Scientist: The target is the viral A-type inclusion protein from Aureispira: MKYLFLCLAFIGLLTVACEEKAAEEDKTQVEDTADFKLSSQAEDLYQIVGEKHDTAMLLMKNIEQAKSALRLKMEGLETGAEKDAILDLLMALKKADDGMMNWMREFKSTELNDEEYKAMSEQEIMAYLKKEEQKIEQVHIDMLTSIENGKKFLEK

The starting design is an 89-residue minibinder: LSSLERDMVIYLLYKILDILNLAKIKGEKELSEEAKAEVVEILREIAEEVGIKSKEETEEVIEIFKEVVEDHPSEEYKKYVEEEIKKVL

In silico complex, binder last:
């Protein structure tokens, strides 16, 4: 109990000394009386992860446009090397597409997964968020690469 | 909807836009039964994965859909999907 308050005091500079919400105190005798808040360091990393996600989300329209153009070009083709190349490009676009959706399904947000964050140490939270930052950056790279390769093909 | 939930809805509705774009390329006046089934499966995914729980959230999904498909030329396709959102969600 005292160590939970020390973690909040270690965050130290929470401008909102978020008082325990009165409704939550009716629920429990446990001395964990504060709403969960990330440390300042963890919050900064959480925001970076969110910003990287939001930036990659801007590419959804480009993915859709590339798929549509490639499908249209493929419908005019007989079976052969050019059609196979288009199928490979569509596969890469699909993989990037699925990568973003899977990341969103698996990502633990503080709003929806607060119990999982409460069960983690600060070190575990930082490690989790660093891993998720790398994963969303890879999703972003896969989206960019699939879009660029599709555009290069269509420009031929 | 939370920020992440909203983004999941947007992403799944772009998959529906892809279905509508393909139907347009094929010159179909109405969505095929296969395309309709795909739309419904995506809407079920929105309901289950995102957890739409209120009429207010259903209305938010409809507003997001309208933004996603704003530039699509087929008002008939858009109207079909909007009605399916109301039924499924």
């Amino acid at each position: 109990m005292k160590y939970l308050f020390l973690c909040l005091a270690f965050i130290g500079l929470l401008t909102v000394a978020c008082e325990e919400k009165a409704a939550e105190e009716d629920k429990t005798q446990v001395e964990d009386t504060a709403d969960f808040k990330l440390s300042s360091q963890a919050e900064d990393l959480y925001q970076i992860v969110g910003e990287k996600h939001d930036t990659a989300m801007l590419l959804m329209k480009n993915i859709e446009q590339a798929k549509s153009a490639l499908r249209l070009k493929m419908e005019g083709l007989e079976t052969g090397a050019e059609k196979d190349a288009i199928l490979d490009l569509l596969m890469a676009l699909k993989k990037a597409d699925d990568g973003m959706m899977n990341w969103m399904r698996e990502f633990k947000s503080t709003e929806l997964n607060d119990e999982e964050y409460k069960a983690m140490s600060e070190q575990e939270i930082m490690a989790y968020l660093k891993k998720e930052e790398q994963k969303i950056e890879q999703v972003h790279i896969d989206m960019l690469t699939s879009i660029e390769n599709g555009k290069k093909f269509l420009e031929k | 909807l939370s920020s992440l939930e909203r983004d999941m809805v947007i992403y799944l509705l772009y998959k529906i836009l892809d279905i509508l774009n393909l139907a347009k390329i094929k010159g179909e006046k109405e969505l095929s039964e296969e395309a309709k089934a795909e739309v419904v499966e995506i809407l079920r995914e929105i309901a289950e994965e995102v957890g739409i729980k209120s009429k207010e959230e259903t209305e938010e999904v409809i507003e997001i859909f309208k933004e996603v498909v704003e530039d699509h030329p087929s008002e008939e396709y858009k109207k079909y999907v909007e009605e399916e959102i109301k039924k499924v969600l």

Where do they meet?

Colleague: Mainly along the binder's first helix. Its Leu4, Met8, Ile10, Tyr11 and Leu12 cover a target patch of Met57, Met60, Met100, Met101 and Met104. Binder Asp7 hydrogen-bonds to target His53, while binder Asp18 pairs with Arg71, and Glu45 and Glu49 with Arg105. All structures and changes in binding here are computed, not measured.

Scientist: If M8Y+K15E+E45T goes into the binder, is the complex more or less stable?

Colleague: Far less stable, by prediction. Binder Met8 originally lies against target Met101, Met104 and Arg105, Lys15 grazes Asp97 and Asp98, and Glu45 pairs with Arg105. The variant cannot be placed reliably. A bulky ring, an acid near acids or the removed salt bridge could each be responsible.

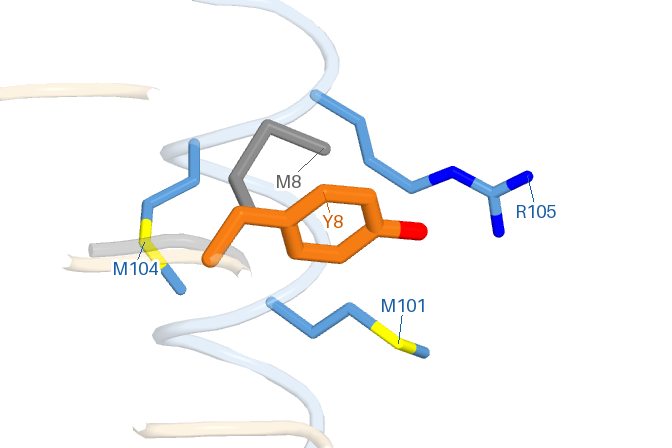
M8Y beside target Met101, Met104 and Arg105, with the old side chain gray, the new one orange and target residues blue. Each close-up shows one of several predicted models, with close polar atoms joined by dashes; the discussion ignores those that don't recur across predictions.

Scientist: How would you characterise the effect of S2F on binding?

Colleague: Strongly favourable in the prediction. Binder Ser2, in a loop, only brushes target Leu112. The pose shifts, and phenylalanine nestles among target Tyr46, Gly50, His53, Trp103 and Phe107, probably burying aromatic surface that serine cannot cover. This becomes the running best.

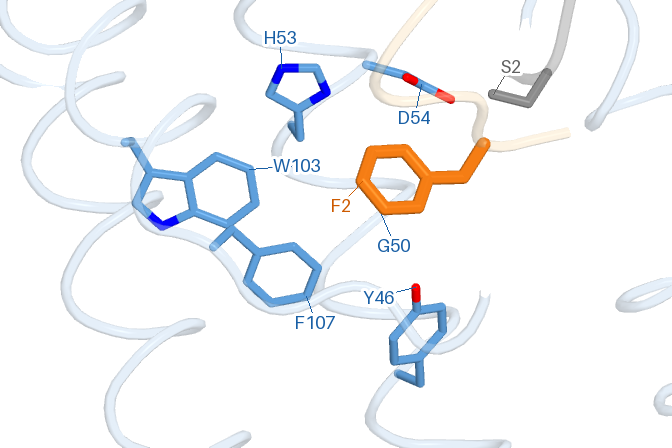
S2F with target Tyr46, Gly50, His53, Trp103 and Phe107, the old binder overlaid on the new pose.

Scientist: Is the I19V variant a poorer binder than the running best?

Colleague: No, it is predicted to be a better one, and I19V joins S2F. Neither isoleucine nor valine at this first-helix position touches the target steadily, so the contacts don't explain the gain.

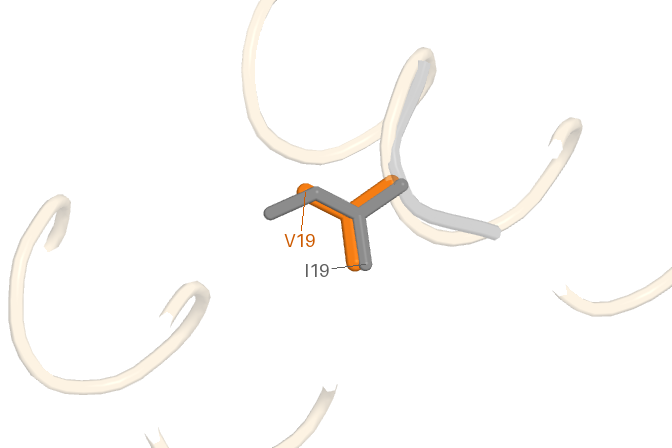
I19V, with no target residue close enough to draw.

Scientist: Would L4K make the complex more or less stable?

Colleague: Much less stable, as modelled. Binder Leu4 rests on target Met104. Lysine instead hydrogen-bonds to the backbone of Met104 and Phe107 and lies against Arg105, while binder Asp7 loses target Met57 and Ile25 loses Glu75. The new bonds apparently cannot repay trading a hydrophobic contact for a charge beside arginine.

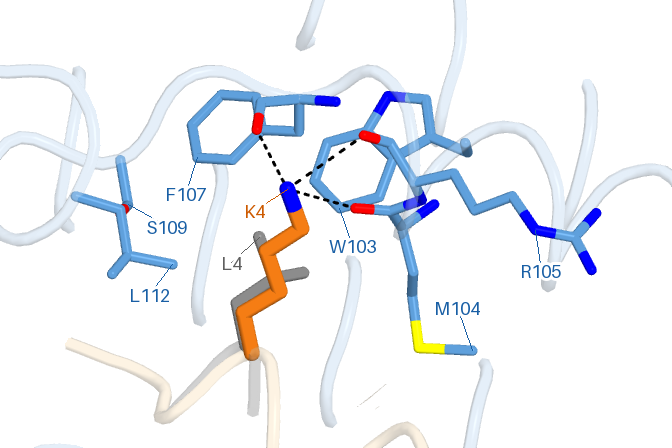
L4K near target Met104, Arg105 and Phe107.

Scientist: What does E5V+Y14L+D18N do to binding?

Colleague: Predicted binding suffers badly. Valine at binder position 5 nearly loses target Leu112. Leucine at 14 keeps Met60 but not tyrosine's contacts with Lys61 and Glu64. Neutral Asn18 gives up the Arg71 salt bridge and hydrogen-bonds to Ser68. The pose also shifts, taking binder Phe2 off Gly50 and Phe107. No single replacement can be blamed.

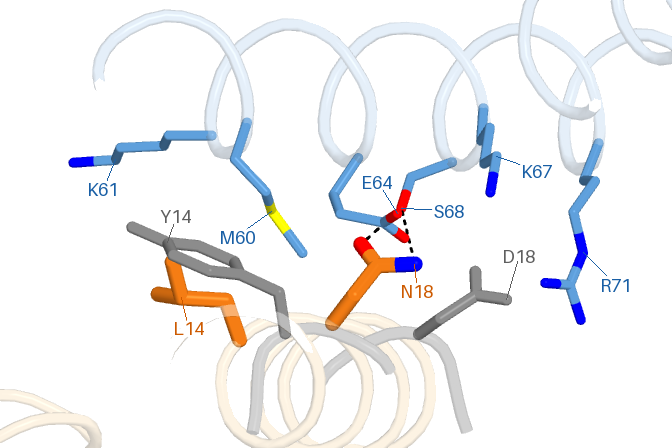
D18N and Y14L with target Met60, Lys61, Glu64, Ser68 and Arg71.

Scientist: Does E5R give a poorer binder than the running best?

Colleague: No, an equivalent one by prediction. Arginine touches target Leu112 just as glutamate does, although the pose moves. Charge seems to matter little at binder position 5, and Glu5 stays.

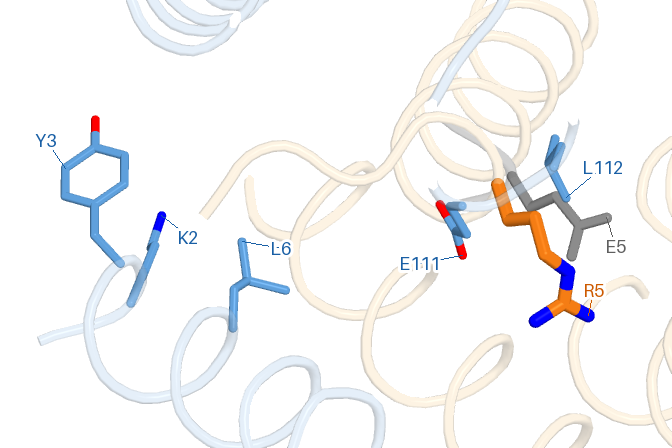
E5R with target Glu111 and Leu112.

Scientist: With E5Y+K15I+E49R, is the complex more or less stable?

Colleague: Far less stable, the predictions say. Binder Tyr5 still meets target Leu112. But Lys15 in the running best forms salt bridges with target Glu64 and Asp97, whereas isoleucine merely skims Met101. Arginine at 49 turns an attraction to target Arg105 into a meeting of like charges, and the pose shifts. Lost charge pairing is a plausible cause, though the replacements aren't separated.

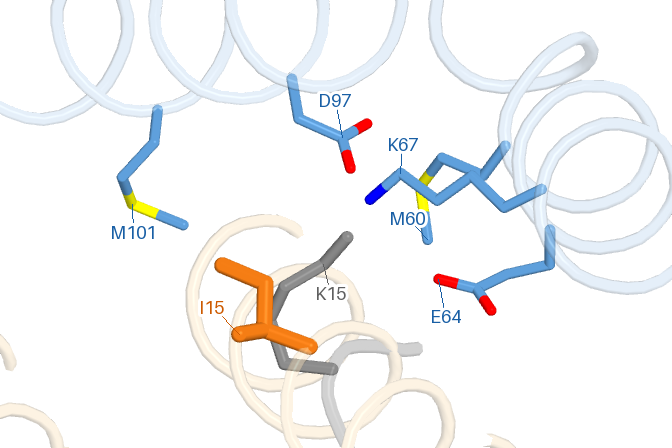
K15I with target Glu64, Lys67, Asp97 and Met101.

Scientist: How does D7E affect binding?

Colleague: Very unfavourably, as computed. Binder Asp7 hydrogen-bonds to target His53 and touches Met57, close to the like-charged Asp54. Glutamate stays near His53 and Asp54 but loses the hydrogen bond and Met57. Binder Phe2 also slips off Gly50 and Phe107, suggesting that the extra length displaces the helix.

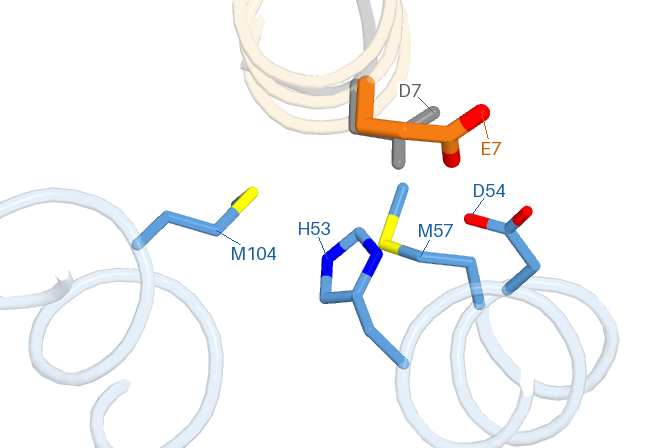
D7E with target His53, Asp54 and Met57.

Scientist: Is the D7M variant a poorer binder than the running best?

Colleague: Yes, a far poorer one in the model. Methionine keeps contact with target His53 and Met57 and removes the repulsion from Asp54, but forms no hydrogen bond. Since charged and uncharged replacements both fare badly, their shared length may be the trouble, or else the missing bond.

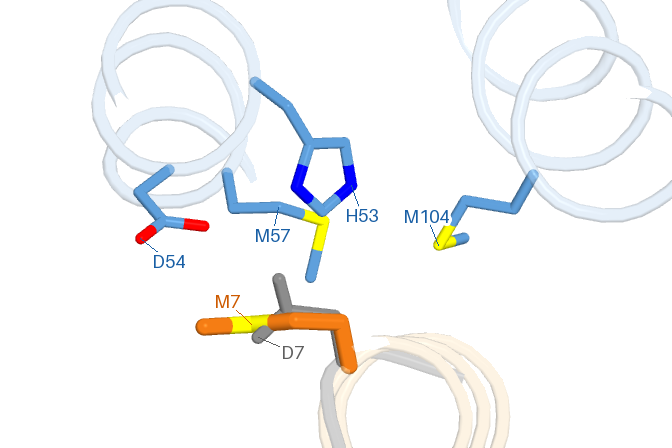
D7M with target His53, Asp54 and Met57.

Scientist: If E5L goes in, does the complex gain or lose stability?

Colleague: It is predicted to be about equally stable. Leucine takes over glutamate's contact with target Leu112, and binder Val9 picks up target Phe5. A more hydrophobic residue here brings no evident benefit, so the running best stands.

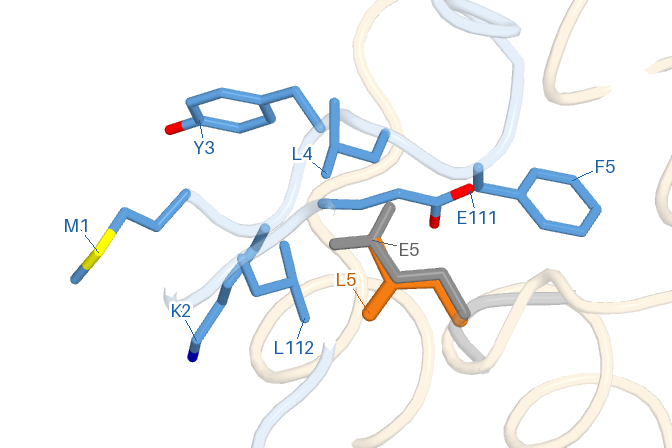
E5L with target Phe5, Glu111 and Leu112.

Scientist: How would you describe the effect of R6I?

Colleague: Neutral: computed binding is essentially unaltered. Binder Arg6 has no lasting partner. Isoleucine reaches target Phe5, while binder Tyr11 loses Met100. The new contact may be too peripheral to matter, and the replacement isn't kept.

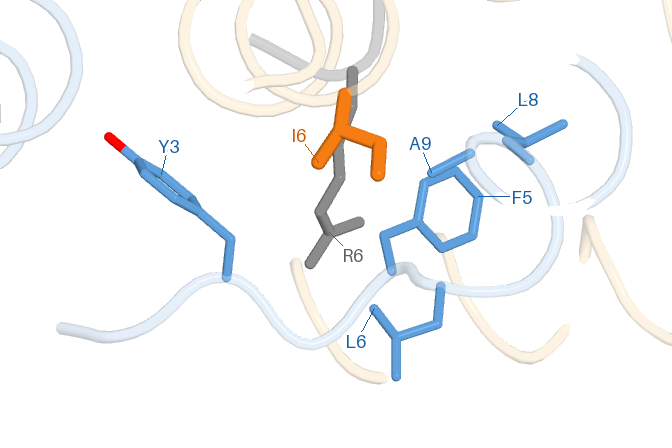
R6I with target Tyr3, Phe5 and Leu6.

Scientist: Is the D7G+Y11W+D18E variant a poorer binder than the running best?

Colleague: No, it is predicted to bind better, and all three replacements are carried forward. Binder Gly7 gives up the bond to target His53 and the repulsion from Asp54, leaving only glancing contacts. Trp11 keeps tyrosine's hydrogen bonds to target Asp97 and its contacts with Met60, Met101 and Met104, though not Met100. The longer Glu18 holds target Arg71 and adds a salt bridge to Lys67. In the shifted pose, binder Leu17 and Asn21 gain Glu64, and Leu22 gains Arg71.

The credit can't be divided. Still, the His53 bond is dispensable in this combination, which makes crowding the likelier problem with glutamate and methionine at position 7.

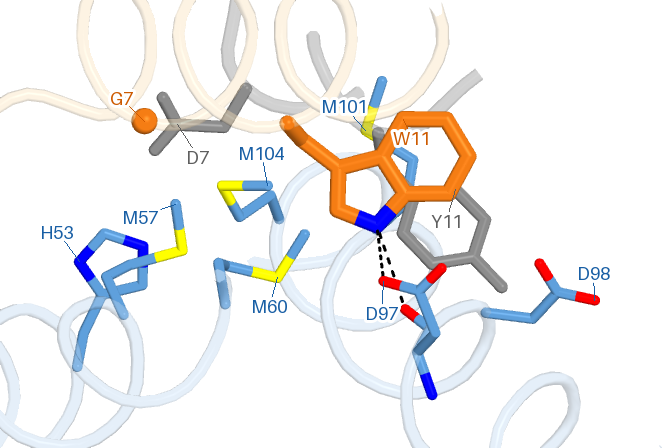
Y11W and D7G with target His53, Met57, Met60, Asp97, Met101 and Met104.

Scientist: Would E70K leave the complex more or less stable?

Colleague: About equally stable, as modelled. Binder Glu70 sits in a loop with no consistent target contact. With the pose shifted, lysine comes near target Lys61, but perhaps solvent screens the like charges. Glu70 stays.

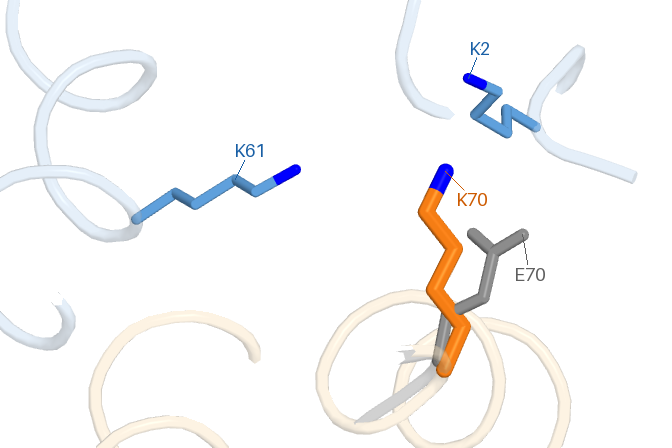
E70K with target Lys2 and Lys61, the old binder overlaid on the new pose.

Scientist: What effect does K86R have on binding?

Colleague: A neutral one, by prediction. Neither residue engages the target steadily from the binder's fourth helix, and the charge is conserved. The running best is unchanged.

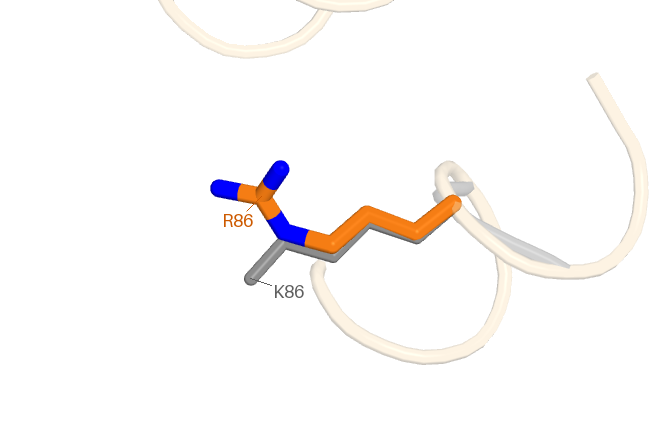
K86R, the old binder overlaid on the new pose, with no target residue near enough to draw.

Scientist: Does L12F make a poorer binder than the running best?

Colleague: No, the two are predicted to be equivalent. Phenylalanine leans on target Met101 as leucine does, with some rearrangement around binder Tyr14 and Glu18. The larger ring finds no new partner, and Leu12 stays.

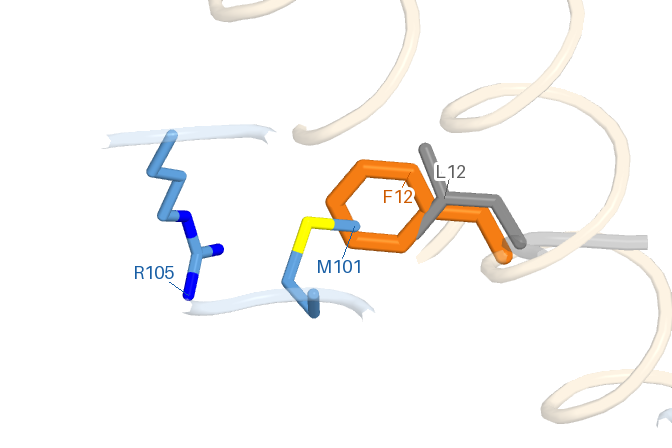
L12F with target Met101 and Arg105.

Scientist: If E5L goes into the present running best, is the complex more or less stable?

Colleague: About equally stable in the prediction. Here binder Glu5 has no regular target contact. Leucine restores the one with Leu112 as the pose moves, but again without clear gain, so it is left out.

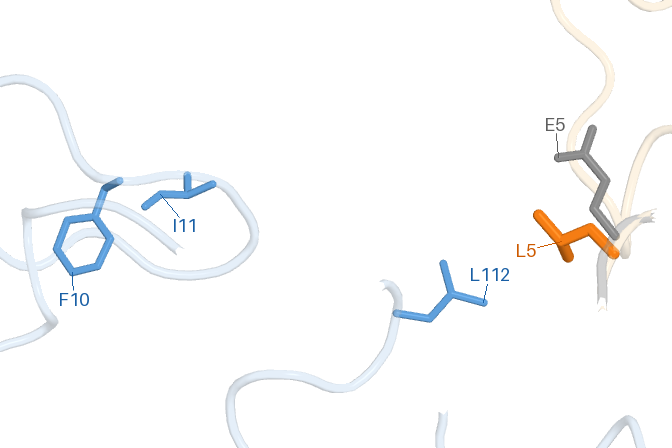
E5L with target Phe10, Ile11 and Leu112.

Scientist: Which design is best overall?

Colleague: The one carrying S2F+D7G+Y11W+D18E+I19V. It has a confidently modelled interface and is predicted to bind far better than the start: LFSLERGMVIWLLYKILEVLNLAKIKGEKELSEEAKAEVVEILREIAEEVGIKSKEETEEVIEIFKEVVEDHPSEEYKKYVEEEIKKVL

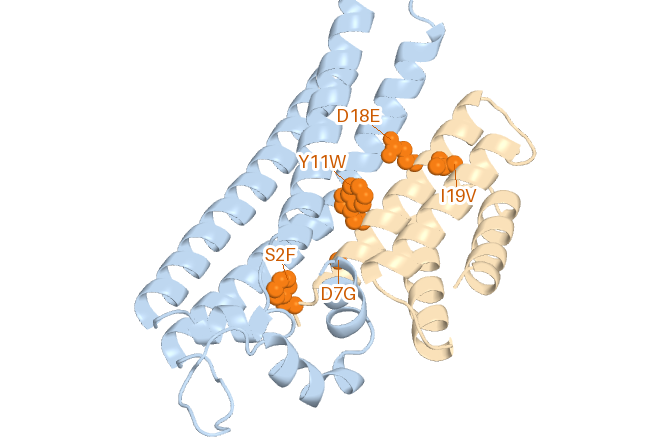
The final complex, target pale blue and binder pale orange, with side chains that differ from the start as orange spheres.

Scientist: So what does this target want from a binder?

Colleague: The predictions favour an aromatic residue at binder position 2, among target Tyr46, His53, Trp103 and Phe107; that is the largest gain from a single replacement. They favour hydrophobic side chains at 4, 8, 10 and 12 over the methionine patch, with an aromatic hydrogen-bond donor at 11 for target Asp97 and tyrosine at 14 against Met60 and Lys61. Valine is preferred at 19, for unclear reasons.

Around that core, the favoured design matches charges: binder Lys15 with target Asp97, Glu18 with Lys67 and Arg71, and Glu45 and Glu49 with Arg105, although the evidence comes from combined replacements. The changes tried at 5, 6, 70 and 86 offer little. The predictions argue against lysine at 4, long side chains at 7, and combinations that break those salt bridges.